Q: The target is a bacterial DUF3791 domain-containing protein, or possibly one domain of it.

Target sequence: MSKISFVSFCIEYYAKHIGKTSDEVYELFKREKVIELLESDYDDLHGMGMEYLMQFIDEYLGVA

Starting minibinder, 93 residues: SMSEEERERIEEAKEYAKELLEYAKSFLEADEEEREIIKDEITRLIILIGVLLPEEDAPLIDRLDKALEELLEGDDEEEAAKKIIKVAEEILQ

A model of the two together, with the target as the first chain:
């Protein structure tokens, strides 16, 4: 899985997680620098389970 | 078999691919300042296409991802844009 495909994966599942469209989540991730975070931490994150990833993003965004 | 939801996702991906084709073509004619703006749009479109296309299209997504890396970090931006055009055209097939 490439870094770009990992970003797509996270957007898809986070959109389901918060009940928004993928386009809306892309804009959120761009605005809040989540895309950069996912790319920079790719080596540590891309092997994690989906539930962990969704909680990780929630905590980063302050949604907890 | 293909569900209604899957069919709708593919049609949406094709709408993004139409935009991608237009932006990649305009990249070839744009100046440096406009090229940076177009790179942002191309990145968005490739990520969203990657969300929507099914697993059997993974080879197309891999080609887009590689071409995007070449566009953003490579030595030949025009060649990268041409690769993106070709994949976008294949998605629209």
């Amino acid at each position: 899985m490439s870094k770009i495909s990992f970003v797509s994966f996270c957007i898809e599942y986070y959109a389901k997680h918060i009940g928004k469209t993928s386009d809306e989540v892309y804009e959120l991730f761009k605005r809040e620098k989540v895309i950069e975070l996912l790319e920079s931490d790719y080596d540590d994150l891309h092997g994690m389970g989906m539930e962990y990833l969704m909680q990780f993003i929630d905590e980063y965004l302050g949604v907890a | 078999s293909m569900s209604e939801e899957e069919r709708e996702r593919i049609e949406e991906a094709k709408e993004y691919a139409k935009e991608l084709l237009e932006y990649a073509k305009s990249f070839l004619e744009a100046d440096e300042e406009e090229r940076e703006i177009i790179k942002d749009e191309i990145t968005r479109l490739i990520i969203l296409i990657g969300v929507l296309l099914p697993e059997e299209d993974a080879p197309l997504i891999d080609r887009l991802d590689k071409a995007l890396e070449e566009l953003l970090e490579g030595d030949d931006e025009e060649e990268a844009a041409k690769k993106i055009i070709k994949v976008a055209e294949e998605i629209l097939q």

Where does the binder sit?

A: On a mostly helical surface, where target Ile4, Val7, Ile11 and Tyr26 lie among serines and acidic residues. All structures and changes in binding described here are predictions, not measurements.

On binder helix 2, Ile47 rests against target Val7 and Tyr26, Leu48 against target Ser22 and Asp23, and Val51 against target Ser8, Ile11 and Glu12. Binder Arg44 forms salt bridges with target Asp23 and Glu27. Helix 1 contributes Arg9, and helix 3 adds Asp65 and Leu68.

Q: What do the binder replacements Ile47Tyr, Leu48Tyr and Ile61Tyr do?

A: They are computed to be strongly unfavorable against the starting design, which remains the reference, the best design so far. The candidate cannot be placed reliably on the target. Tyrosine may be too bulky for the space that Ile47 and Leu48 fill.

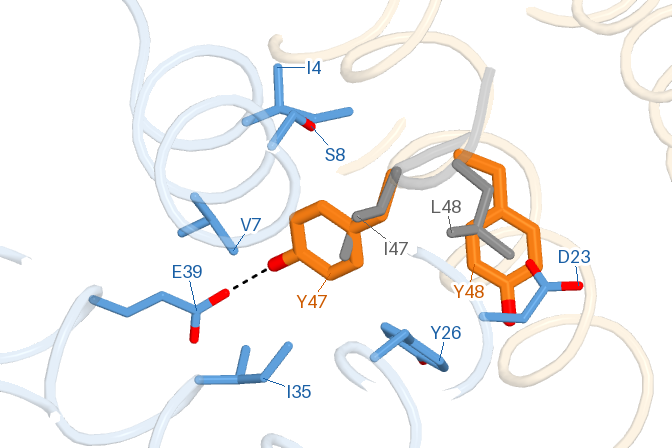
Ile47Tyr and Leu48Tyr near target Val7, Ser8, Asp23 and Tyr26, with old side chains gray, new ones orange and target residues blue. Only one of the repeated predictions is pictured each time, with dashes for its possible hydrogen bonds; the discussion ignores those that don't recur across predictions.

Q: How about Tyr16Val, Asp40Glu and Val51Thr?

A: That candidate is far inferior by the score. Thr51 keeps valine's partners and adds target Ser22, while binder positions 16 and 40 lose marginal contacts. A hydroxyl beside target Ile11 may be costly, though its effect is not isolated.

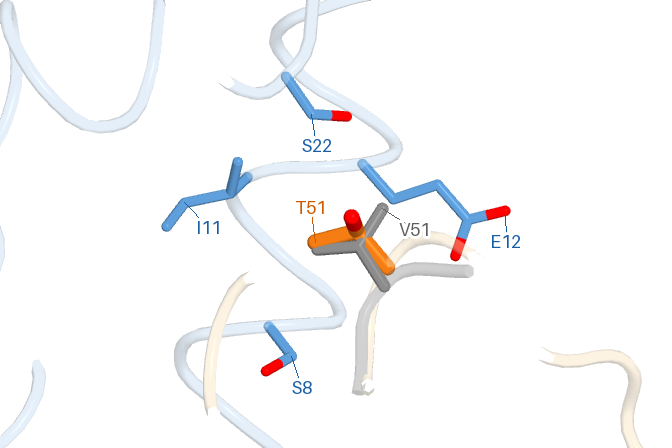
Val51Thr with target Ser8, Ile11, Glu12 and Ser22.

Q: And Arg9Lys, Lys66Ala and Gln93Ser?

A: The calculation favors them, and all three enter the reference. Lys9 forms a salt bridge with target Glu12, just as arginine does. Binder positions 66 and 93 have no lasting target contact before or after, so the contacts do not explain the gain.

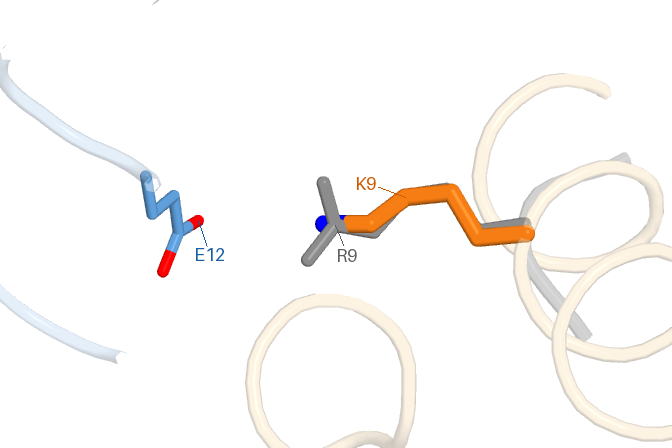
Arg9Lys with target Glu12.

Q: What comes of Arg44Glu, Ile61Gln and Asp65Val?

A: The result is about level by the score, so the reference stays. Glu44 still lies against target Tyr26, but loses the bridge to target Asp23 and approaches the like-charged target Glu27. Val65 keeps contact with target Ile4 while giving up hydrogen bonds to target Ser2 and Ser5, and position 61 loses a faint contact. These polar interactions may be dispensable here, or the effects may offset one another.

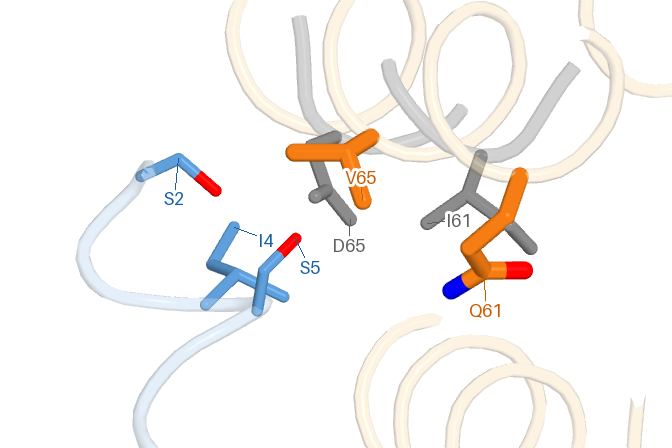
Asp65Val and Ile61Gln with target Ser2, Ile4 and Ser5.

Q: What about Glu6Gln, Tyr16Lys and Gly50Gln?

A: This candidate is superior by the score and becomes the reference. Lys16 forms a salt bridge with target Asp23, which tyrosine only grazes. Gln50 hydrogen-bonds to target Ser5, whereas glycine merely brushes target Ser8. Position 6 has no steady partner. The new polar links plausibly help, but neither can be credited alone.

Elsewhere, binder Ile47 gains packing with target Ser8, and binder Leu48 with target Tyr26. Binder Lys9 and Arg44 lose their bridges, Val51 loses target Ile11, and the binder's own Glu12 comes near the like-charged target Asp23.

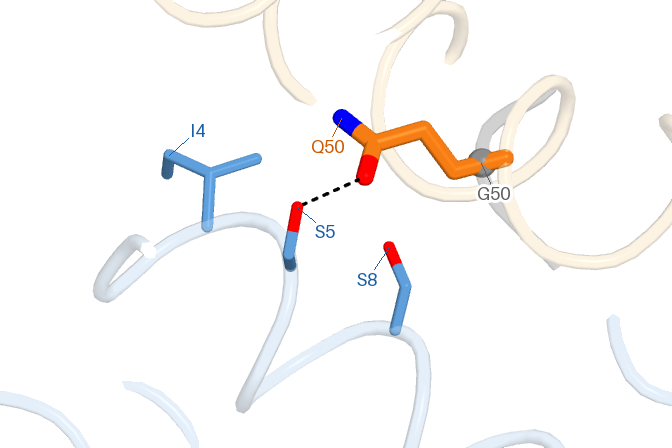
Gly50Gln with target Ile4, Ser5 and Ser8.

Q: How do Lys9His, Glu12Asp and Arg44Gln in the binder fare?

A: They are heavily disfavored by the calculation. Gln44 retains target Tyr26 and adds a hydrogen bond to target Glu27. Asp12 avoids the close approach to target Asp23, and His9 loses only a faint contact with target Glu12. Little here accounts for so large a drop.

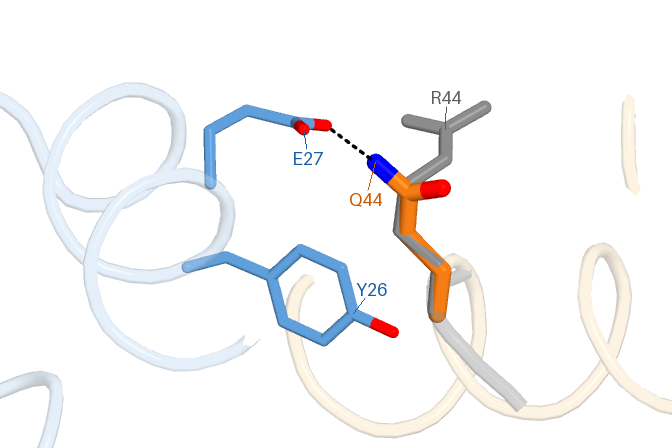
Arg44Gln with target Tyr26 and Glu27.

Q: What happens with Ile61Val, Asp65Tyr and Leu68Met on helix 3?

A: The set is computed to be very unfavorable. Tyr65 trades hydrogen bonds with target Ser2 and Ser5 for one with target Ser8, and leans on target Ile4 and Ser5. Met68 keeps target Ile4. Despite some new contacts on helix 2, Ile47 loses target Val7 and Leu48 loses target Tyr26, suggesting disturbed central packing.

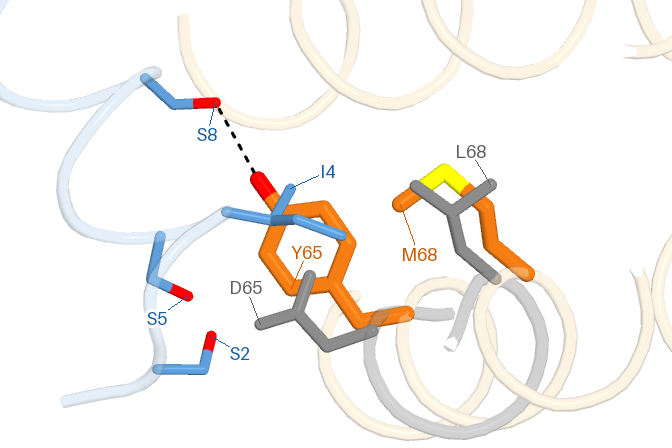
Asp65Tyr and Leu68Met with target Ser2, Ile4, Ser5 and Ser8.

Q: And Leu48Gln, Ile61Ala and Asp65Asn?

A: By the score, they are far inferior to the reference. No dependable arrangement emerges, so the new contacts are unknown. Polar glutamine may substitute poorly for leucine against target Ser22, Asp23 and Tyr26.

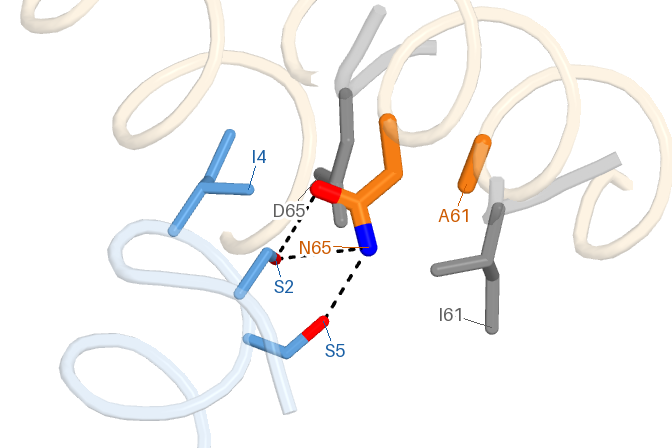
Asp65Asn and Ile61Ala with target Ser2, Ile4 and Ser5.

Q: What is the effect of Arg44Asn, Leu48Ile and Leu68Ile?

A: The calculation strongly disfavors them. Ile48 holds target Tyr26 but loses target Ser22 and Asp23, and Asn44 only skims that tyrosine. Ile68 still meets target Ile4. Binder Lys16 also loses its bridge, so reduced contact around target Asp23 is a possible cause.

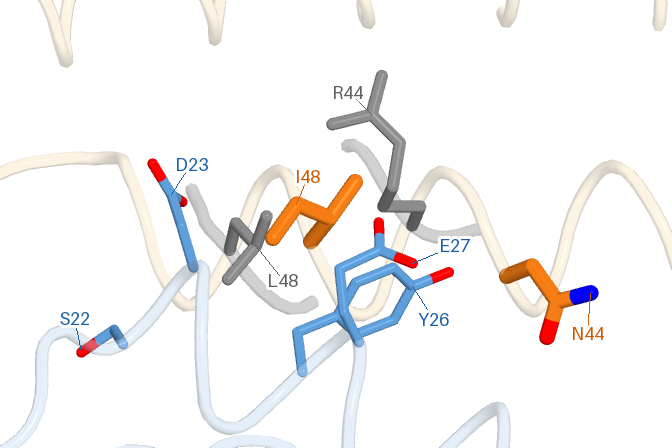
Leu48Ile and Arg44Asn with target Ser22, Asp23, Tyr26 and Glu27.

Q: How does a candidate with Ile47Asp, Gln50His and Asp65Gln compare?

A: It is greatly inferior by the score, and its position on the target is uncertain. Aspartate would bring a charge against target Val7 and Tyr26, where shedding water is probably costly. Both side chains that hydrogen-bond to target Ser5 change too.

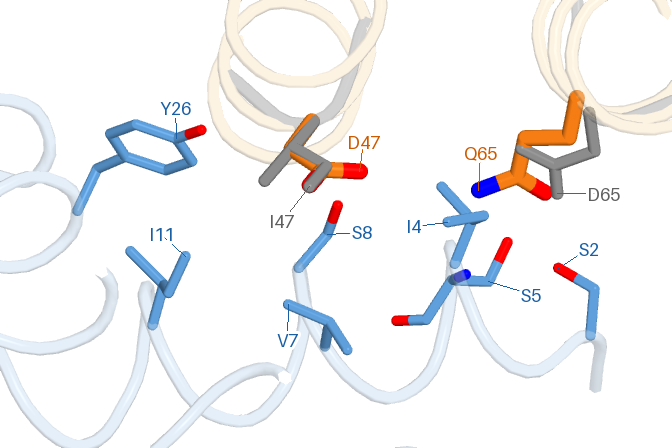
Ile47Asp and Asp65Gln, overlaid on the reference pose, with target Ser2, Ser5, Val7 and Tyr26.

Q: What of Ile46Lys, Leu48Ala and Asp65Ser?

A: These are computed to be highly unfavorable, and the binder sits differently. Position 46, formerly just touching target Ile4, now bonds with target Ser22 and Asp23. Ala48 moves to target Ile4 and Ser8, and Ser65 to target Asp23. The new links apparently cannot make up for the original fit.

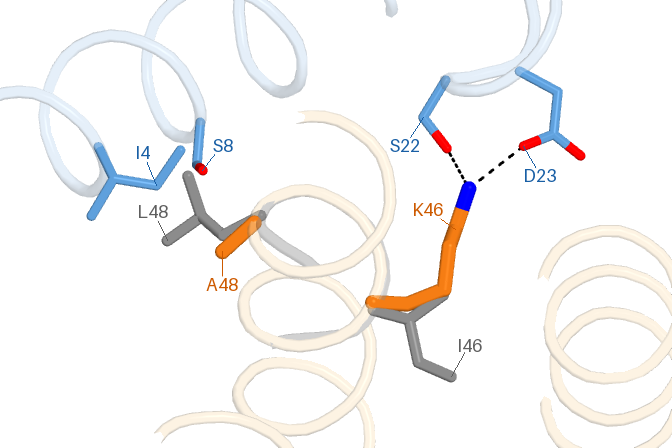
Leu48Ala and Ile46Lys with target Ile4, Ser8, Ser22 and Asp23, the old binder overlaid on the new pose.

Q: And binder Lys9Asn, Glu12His and Ile47Phe?

A: They are disfavored by a wide margin in the calculation. Phe47 keeps target Val7 and Tyr26 and reaches target Ile4, but no longer packs against target Ser8. Binder Leu48 loses target Tyr26, perhaps crowded by the ring. Asn9 and His12 have no stable target partners.

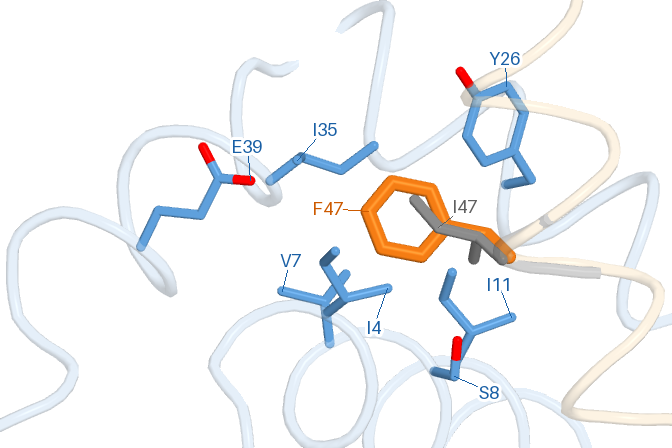
Ile47Phe with target Ile4, Val7, Ser8 and Tyr26.

Q: What do Lys16Leu, Arg44Tyr and Val51Phe give?

A: A candidate much inferior by the score, with no trustworthy placement. Leucine cannot form the salt bridge to target Asp23, and phenylalanine may overfill valine's space beside target Ser8 and Glu12.

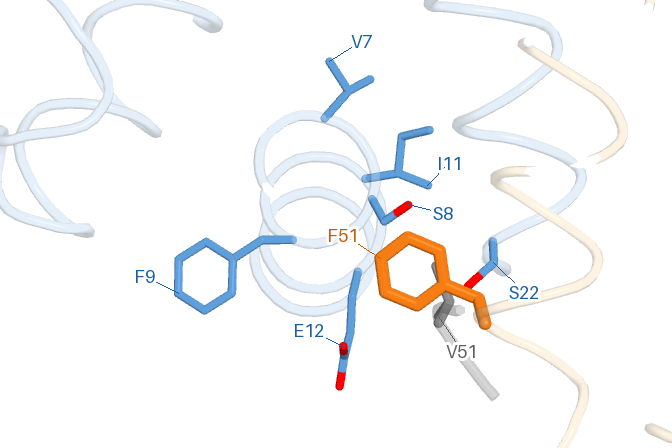
Val51Phe with target Ser8, Ile11, Glu12 and Ser22.

Q: How about Arg44Ala, Gln50Leu and Asp65Asn?

A: Together they are computed to be strongly unfavorable. Ala44 still touches target Tyr26, and Asn65 preserves the hydrogen bonds to target Ser2 and Ser5. Leu50 loses glutamine's bond to target Ser5 and makes only glancing contacts. That loss may matter, as may removing the charges at 44 and 65.

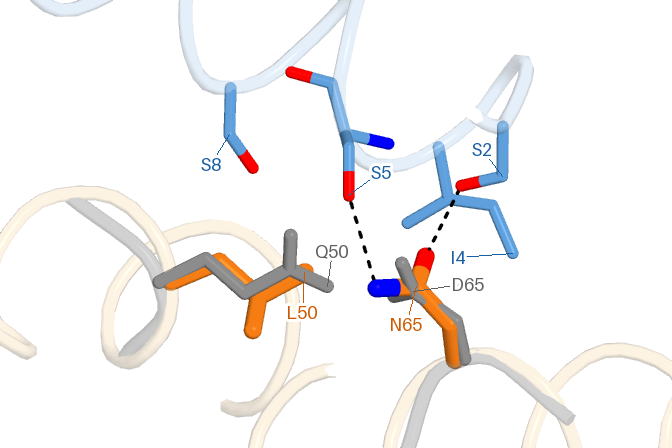
Asp65Asn and Gln50Leu with target Ser2, Ile4, Ser5 and Ser8.

Q: What follows from Lys16Asn, Val51Leu and Asp65Phe?

A: The calculation disfavors them sharply and yields no reliable complex. The candidate lacks the charge that pairs with target Asp23 and the carboxylate that bonds to target Ser2 and Ser5. Extra bulk at 51 and 65 may also interfere.

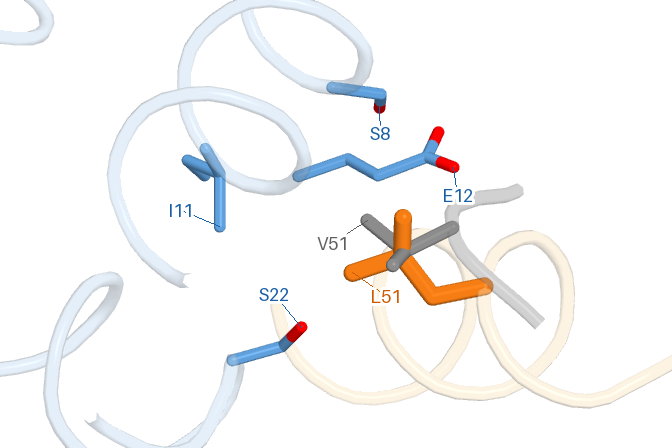
Val51Leu with target Ser8, Ile11, Glu12 and Ser22.

Q: And Lys16Asp, Arg44Met and Leu48Asn?

A: This candidate is far inferior by the score, and its binding geometry is unresolved. Asp16 would probably repel target Asp23, while Asn48 offers less nonpolar surface to target Tyr26.

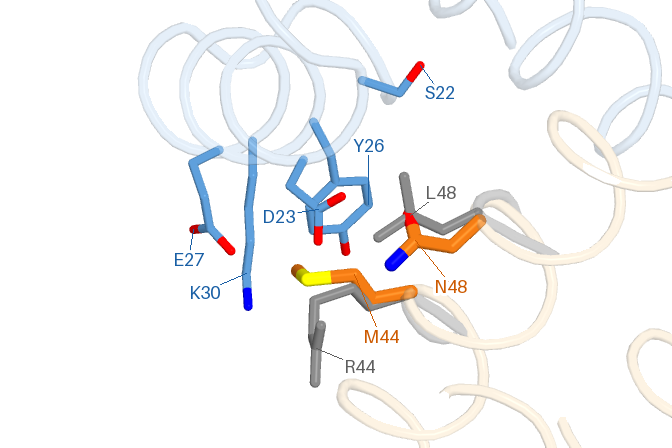
Leu48Asn and Arg44Met, overlaid on the reference pose, with target Ser22, Asp23, Tyr26 and Glu27.

Q: Which design is best overall?

A: The reference carrying Glu6Gln, Arg9Lys, Tyr16Lys, Gly50Gln, Lys66Ala and Gln93Ser. It is far superior to the start by the score, and its interface is predicted with confidence.

Final sequence: SMSEEQREKIEEAKEKAKELLEYAKSFLEADEEEREIIKDEITRLIILIQVLLPEEDAPLIDRLDAALEELLEGDDEEEAAKKIIKVAEEILS

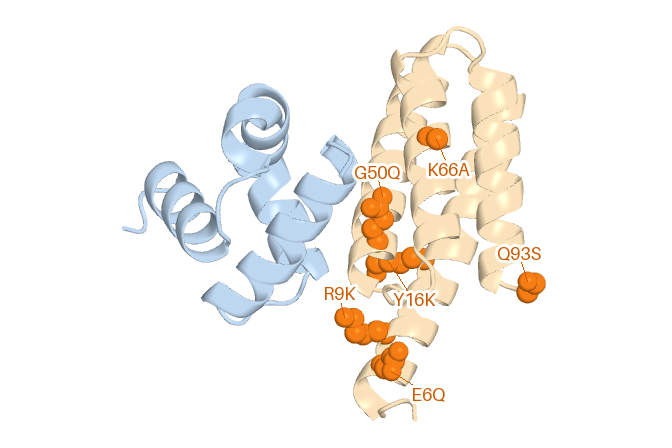
The final complex, with the target pale blue, the binder pale orange and side chains that differ from the start as orange spheres.

Q: What does this target want from a binder?

A: The predictions favor an aliphatic center on binder helix 2: Ile47 against target Val7, Ser8 and Tyr26, Leu48 across target Ser22, Asp23 and Tyr26, and compact Val51 beside target Ser8 and Glu12. Around it, they favor a positive Lys16 facing target Asp23 and a hydrogen-bonding Gln50 facing target Ser5.

Binder Leu68 covers target Ile4, Arg44 lies against target Tyr26, and Asp65 bonds to target Ser2 and Ser5, although one candidate replaces both Arg44 and Asp65 at no clear cost.

The predictions argue against aromatic, polar or charged side chains at 47, 48 and 51, and even candidates with other aliphatic shapes there fare poorly, as do those giving up Lys16 or Gln50. Because the replacements come in groups, each of these preferences is an inference.